# Reading a nanobody's interface with a Caulobacter TonB domain

The surface this nanobody covers is a patch of strands, with neighbouring loops and short helices, on a TonB C-terminal domain-containing protein from Caulobacter. Every structure and outcome here is computed, and no affinity is measured.

Target sequence: MLGLAIAAISGACNAAETARAVKPSEWRARPSGDMASRYYPDRAQRMEVGGQAVVDCRIGPEGKLEDCKVLSESPAEYGFGEAAIRLTKFMELAPPSEKDKRKGRMRRIIPVGFAVPRS

Starting nanobody: QVQLQESGGGLVQPGGSLRLSCAASGSIAGAAELGWYRQPPGKQREWVATIMIGNIINYADSVKGRFAISRDNAKNTVYLQMNDLKPEDTAVYYCNADWAFRESWGQGTQVTVSS

Structure prediction before any mutation:
Amino acid sequence: MLGLAIAAISGACNAAETARAVKPSEWRARPSGDMASRYYPDRAQRMEVGGQAVVDCRIGPEGKLEDCKVLSESPAEYGFGEAAIRLTKFMELAPPSEKDKRKGRMRRIIPVGFAVPRS
Amino acid sequence: QVQLQESGGGLVQPGGSLRLSCAASGSIAGAAELGWYRQPPGKQREWVATIMIGNIINYADSVKGRFAISRDNAKNTVYLQMNDLKPEDTAVYYCNADWAFRESWGQGTQVTVSS
Repeated sequence: MLGLAIAAISGACNAAETARAVKPSEWRARPSGDMASRYYPDRAQRMEVGGQAVVDCRIGPEGKLEDCKVLSESPAEYGFGEAAIRLTKFMELAPPSEKDKRKGRMRRIIPVGFAVPRS
Repeated sequence: QVQLQESGGGLVQPGGSLRLSCAASGSIAGAAELGWYRQPPGKQREWVATIMIGNIINYADSVKGRFAISRDNAKNTVYLQMNDLKPEDTAVYYCNADWAFRESWGQGTQVTVSS
């Protein structure tokens, strides 16, 4: 008598959530320029260095950002990535569209620029 | 605050092409976003295209495959190449740049697509 074992396919396919660049139409709240200045990294301010960071965040409840990760920062070693993450707390985006949800596009790539504060 | 000035608008037949330019009074290399917007007659301003840090480019669905945004940091200029133009592309086109959540806007250039 042949026993046939059917292996259950038990891959919880965690449909990986994907990111796309944020669109201007998706912004509900942005940090102000004054807020960006308050979170300017100390070393960068002393050295009068401007910079950039790119973060990847999940759109959470009420458009609040969560699970933010630094994708890049330039120049390195000035703290622009960490500063960008702190600024995400003042950001709000529109909820993902139904099309985005179907494609798993629950994350947004968000650029953050830092200009040396002026008088 | 960097000043922006658009040029290159005009009258063109359907299916034609135009290249818009946006000259900045200062360096665009550090801008978080550079973009093009348009305001059709009697309608609200709408987004067209952006180029972000790392040359990440995005387009409105209505222009994908027909328009191309680019920049030349040495000339502090942003471009919008518009191909296969349609009457619904008729609008005033505005350049926009964002530095540290402080935006600059140009005054606009008219594009008219008409037979």

Numbering is sequential along each chain, with no antibody scheme applied. Each variant is compared with the parent, the best design so far.

## 1. I56F

Q: What does I56F do in CDR2?

A: It makes a better predicted binder and becomes the parent. Isoleucine only grazes the target's Ala21 and Ile109, while phenylalanine rests against both, probably because its ring reaches further across this nonpolar patch.

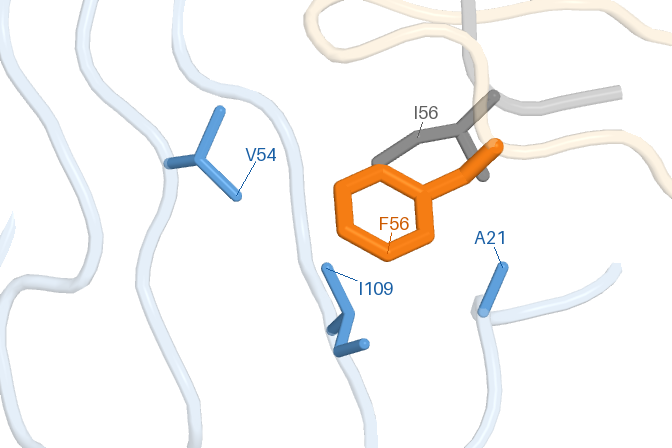
I56F beside target Ala21, Val54 and Ile109, with the old side chain gray, the new one orange and target residues blue. Each close-up shows one of several predicted models, with close polar atoms joined by dashes; a bond that most other predictions lack is treated as absent in the text.

## 2. F56Y

Q: Does adding a hydroxyl, through F56Y, matter?

A: Yes, this is a better predicted binder, and it is carried forward. The ring keeps the target's Ile109 but loses Ala21 in this model, so the contacts do not explain the gain.

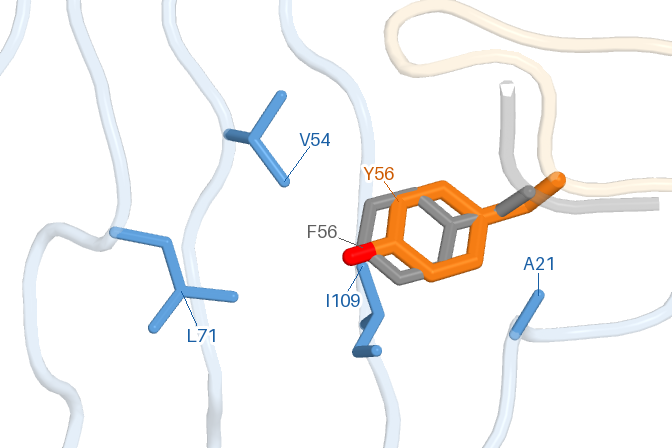
F56Y with target Ala21, Val54, Leu71 and Ile109.

## 3. N58D

Q: How does the CDR2 mutation N58D fare?

A: The variant is a far poorer predicted binder, and the parent stays. Binder Asn58 hydrogen-bonds to the backbone of target Ala21 and Val22 and leans on Lys23. With aspartate, no reliable placement emerges. A negative charge may sit badly beside backbone carbonyls.

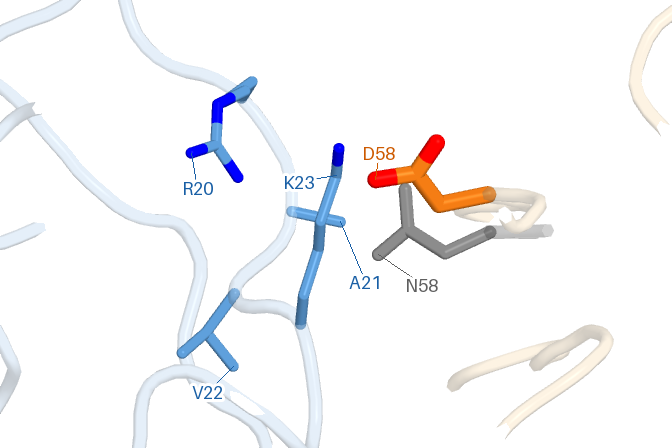
N58D with target Arg20, Ala21, Val22 and Lys23.

## 4. M52A

Q: What follows when M52A shortens a CDR2 side chain?

A: A poorer predicted binder results and is dropped. Methionine spans the target's Ala21 and Pro111, whereas alanine reaches only Pro111, probably leaving nonpolar space unfilled.

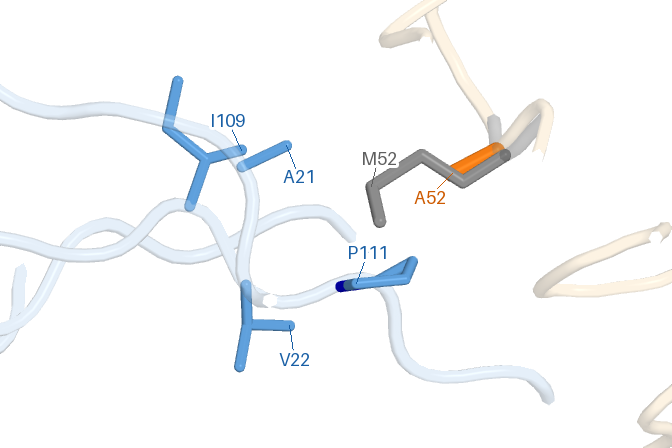
M52A with target Ala21, Val22, Ile109 and Pro111.

## 5. E33P, I53E, A100V

Q: What do E33P, I53E and A100V, one in each CDR, do together?

A: They give a far poorer predicted binder, which is set aside. The nanobody shifts. Its Pro33 meets target Pro111, where glutamate skimmed Val22 and Arg30. Its Glu53 only brushes target Gln52, giving up isoleucine's hold on Val54 and Pro111. Its Val100 trades target Phe114 for Pro31 and Val112. Charge on a largely nonpolar patch could be costly, but no mutation is isolated.

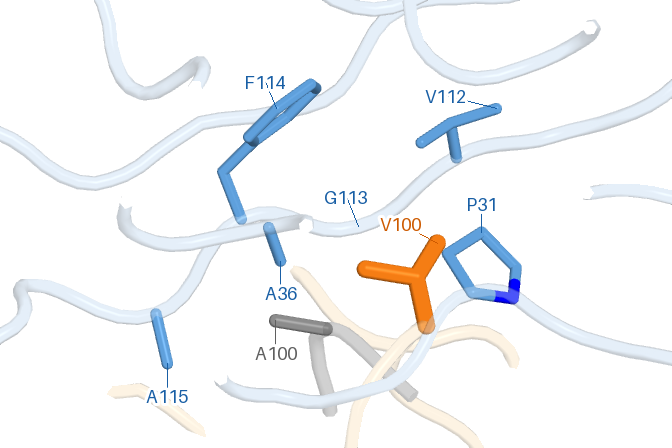
A100V with target Pro31, Ala36 and Val112 through Ala115.

## 6. D98E

Q: What comes of D98E in CDR3?

A: This is a far poorer predicted binder, so the parent stands. Binder Asp98 forms a salt bridge with target Arg30, while the glutamate variant cannot be placed with confidence. The charge is unchanged, which suggests that length matters.

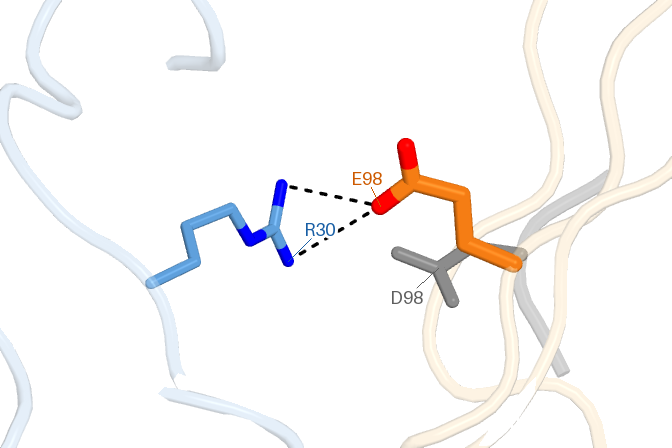
D98E with target Arg30.

## 7. A100H

Q: How does A100H, also in CDR3, compare?

A: It is a poorer predicted binder and is not kept. Alanine touches the target's Phe114. Histidine adds Ala36, Ser37, Tyr40 and Gly113, with hydrogen bonds to the backbone of Gly113 and Ala115. These richer contacts do not account for the loss, though burying a polar ring may carry a cost.

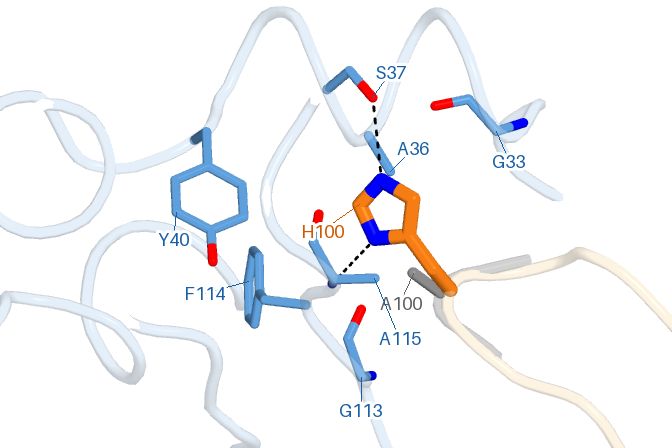
A100H with target Gly33, Ala36, Ser37, Tyr40 and Gly113 through Ala115.

## 8. G30N, I53V, W99L

Q: What happens with G30N, I53V and W99L, spread across the CDRs?

A: The combination is a better predicted binder and takes over as parent. Binder Asn30 lies against target Gly51, where glycine grazed Gln52. Binder Val53 keeps target Gln52 and Pro111 but releases Val54. Binder Leu99 meets target Ala115, where tryptophan had no lasting contact. Elsewhere, CDR1 gains target Val112 and the framework loses Lys23. No single mutation can take the credit.

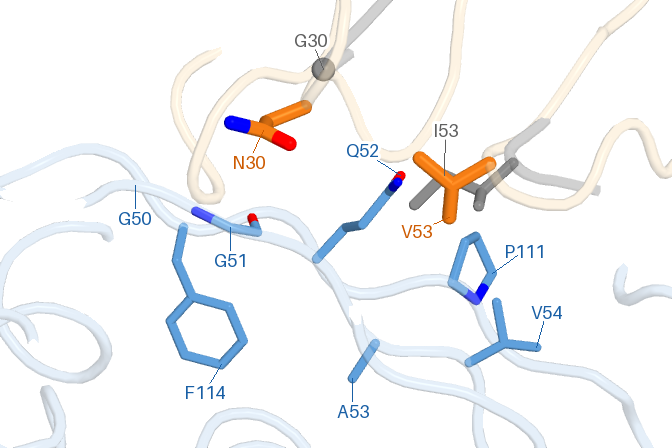
I53V and G30N with target Gly50 through Val54, Pro111 and Phe114.

## 9. G54I

Q: What does G54I bring to CDR2?

A: It yields a far poorer predicted binder and is discarded. Glycine has no steady contact. Isoleucine reaches the target's Val54, but binder Val53 loses target Pro111. The loop may depend on glycine's flexibility or small size.

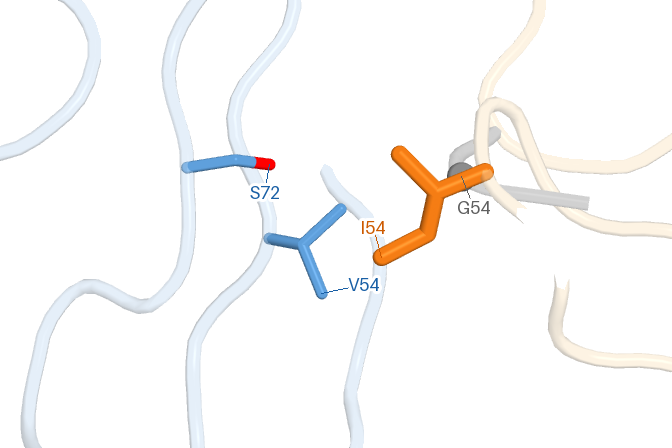
G54I with target Val54 and Ser72.

## 10. N58F

Q: How does an aromatic ring fare in N58F?

A: The result is a far poorer predicted binder, leaving the parent in place. Phenylalanine touches the target's Ala21 but gives up Lys23 and asparagine's backbone hydrogen bonds. The ring may be too bulky here.

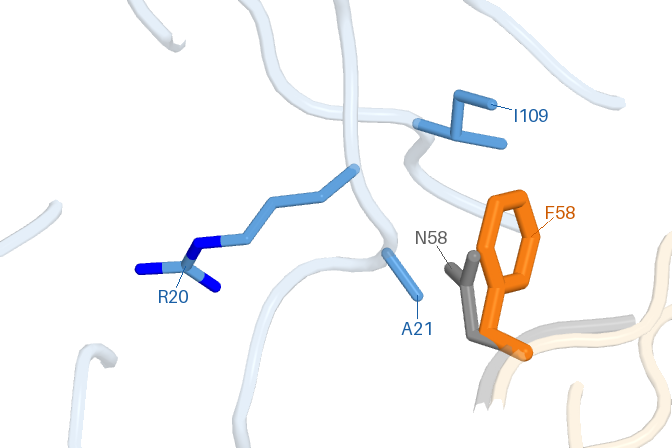
N58F with target Arg20, Ala21 and Ile109, the old binder laid onto the new pose.

## 11. N58T

Q: And threonine, in N58T?

A: It is a comparable predicted binder, and the parent is retained. Threonine only skims the target's Ala21 and Val22, while binder Trp47 picks up target Lys23. Asparagine's hydrogen bonds thus appear dispensable if the replacement is small, polar and uncharged.

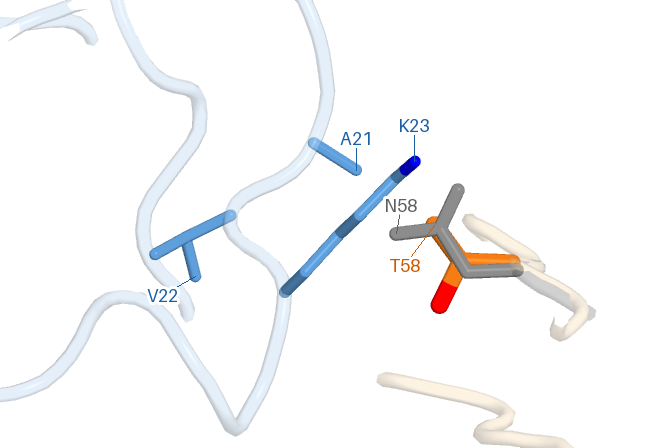
N58T with target Ala21, Val22 and Lys23.

## 12. G54I, N58D, A100M

Q: What if G54I and N58D are joined by A100M?

A: Together they make a poorer predicted binder, which is not adopted. Binder Ile54 again meets target Val54, and binder Asp58 loses the hydrogen bonds, merely brushing target Lys23. Binder Met100 extends beyond target Phe114 and Ala115 to Ala36, Ser37 and Tyr40, and its backbone hydrogen-bonds to that of Gly113. The loss is milder than with G54I or N58D alone, so methionine may compensate, but it is never tested by itself.

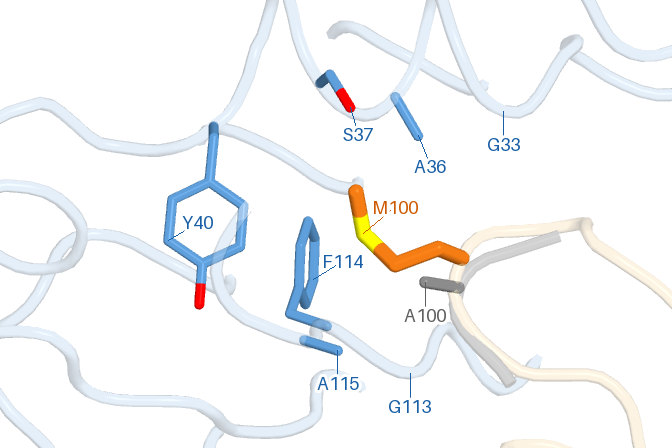
A100M with target Gly33, Ala36, Ser37, Tyr40 and Gly113 through Ala115.

## 13. N58Y

Q: Where does N58Y leave the design?

A: It leaves a far poorer predicted binder, and the parent holds. Tyrosine touches the target's Ala21 and hydrogen-bonds to its backbone, but loses Val22 and Lys23. As with phenylalanine, bulk is the likely problem.

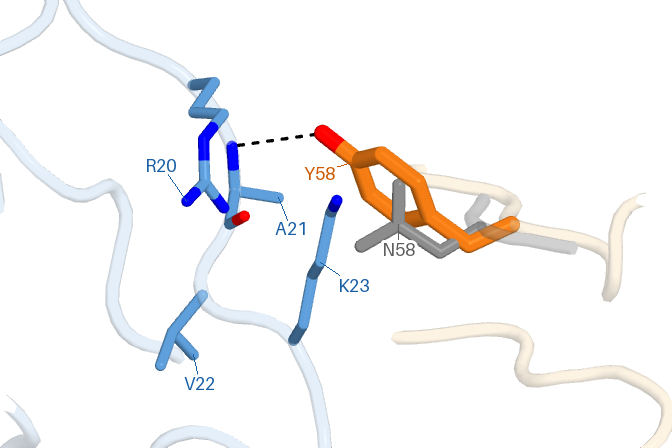
N58Y with target Arg20, Ala21, Val22 and Lys23.

## 14. Y56I

Q: What does restoring the starting residue with Y56I do?

A: The reversal is a poorer predicted binder, so tyrosine stays. In this parent the ring covers the target's Ala21 and Ile109, whereas isoleucine only grazes these and Val54. Binder Asn58 also loses its hold on target Ala21 through Lys23, suggesting that the ring steadies this part of CDR2.

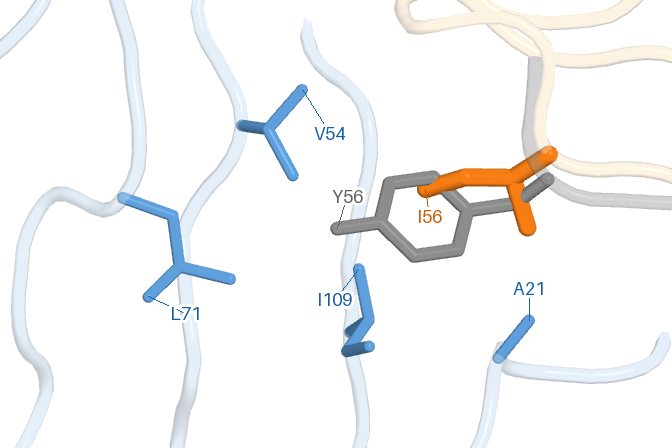
Y56I with target Ala21, Val54, Leu71 and Ile109.

## 15. M52F

Q: What is the effect of M52F?

A: This variant is a poorer predicted binder and goes no further. Both side chains touch the target's Ala21, Val22 and Pro111, so the contacts leave the loss unexplained. Given the alanine result, the site may prefer a long, flexible chain.

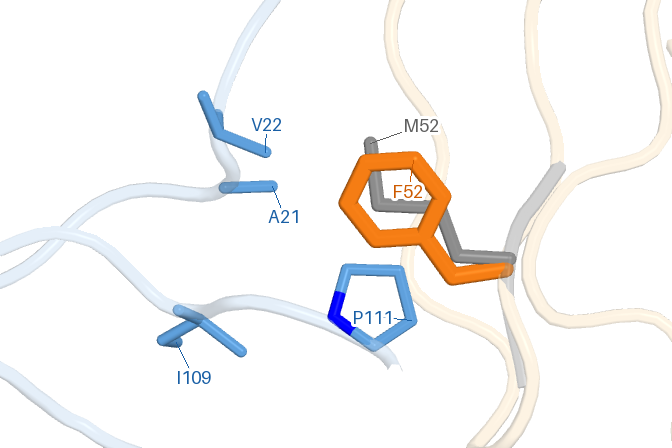
M52F with target Ala21, Val22, Ile109 and Pro111.

## 16. V53H

Q: How does V53H fare in CDR2?

A: A poorer predicted binder emerges, and valine is kept. Both residues touch the target's Gln52. Histidine adds a hydrogen bond to it and reaches Val54, but abandons Pro111. Nonpolar contact with that proline may be worth more.

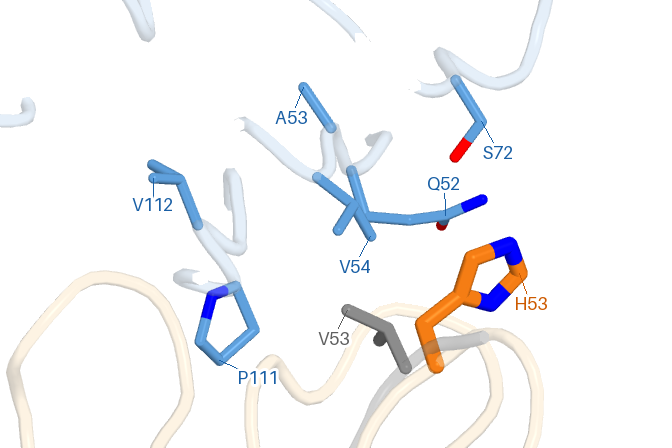
V53H with target Gln52, Ala53, Val54, Ser72, Pro111 and Val112.

## 17. A32R, Y56F, F101P

Q: What do A32R, Y56F and F101P, one in each CDR, do together?

A: They produce a far poorer predicted binder, and the parent remains. No dependable pose is found. In the parent, Ala32 sits against target Pro111 and Val112, Tyr56 against Ala21 and Ile109, and Phe101 among Pro31, Ala36, Met91 and Val112. Arginine could crowd its site and proline could leave a hole, but the effects cannot be separated.

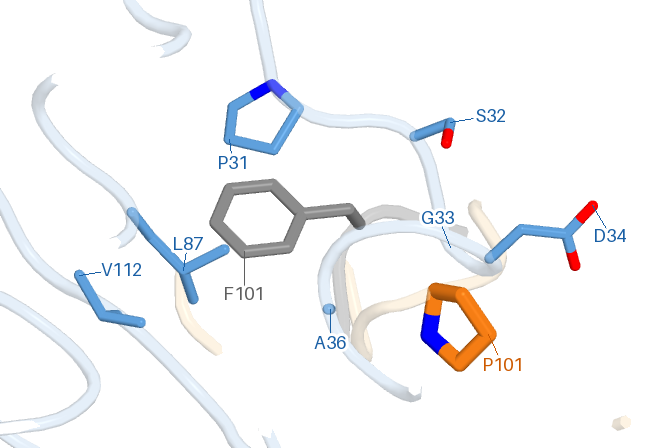
F101P with target Pro31 through Asp34, Ala36, Leu87 and Val112, the variant laid onto the earlier design's pose.

## The resulting design

Variant 8 is the best overall. It carries G30N, I53V, I56Y and W99L, and is a far better predicted binder than the start, with a confidently modelled interface.

Final sequence: QVQLQESGGGLVQPGGSLRLSCAASGSIANAAELGWYRQPPGKQREWVATIMVGNYINYADSVKGRFAISRDNAKNTVYLQMNDLKPEDTAVYYCNADLAFRESWGQGTQVTVSS

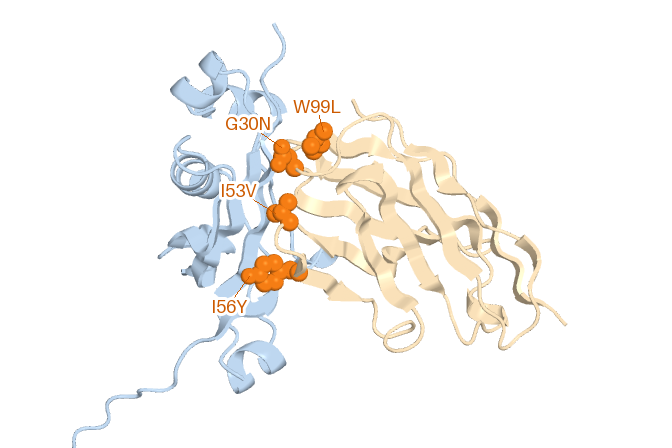
The final complex, target pale blue and binder pale orange, with side chains that differ from the start as orange spheres.

## What this target wants

In CDR2, the predictions favor an aromatic ring at 56, preferably tyrosine, against target Ala21 and Ile109. They also favor methionine at 52 and a compact nonpolar residue at 53, both over target Pro111, with glycine at 54. Position 58 suits asparagine or threonine.

In CDR3, they favor aspartate at 98 opposite target Arg30, and alanine over histidine at 100. Binder Phe101 occupies a nonpolar site by target Pro31 and Val112, while binder Glu33 and Arg102 pair with target Arg30 and Asp34, though none of these binder residues is tested alone.

The predictions disfavor aspartate or aromatic rings at 58, isoleucine at 54, glutamate at 98, histidine at 53, and alanine or phenylalanine at 52. Extra contacts alone do not ensure a better predicted binder.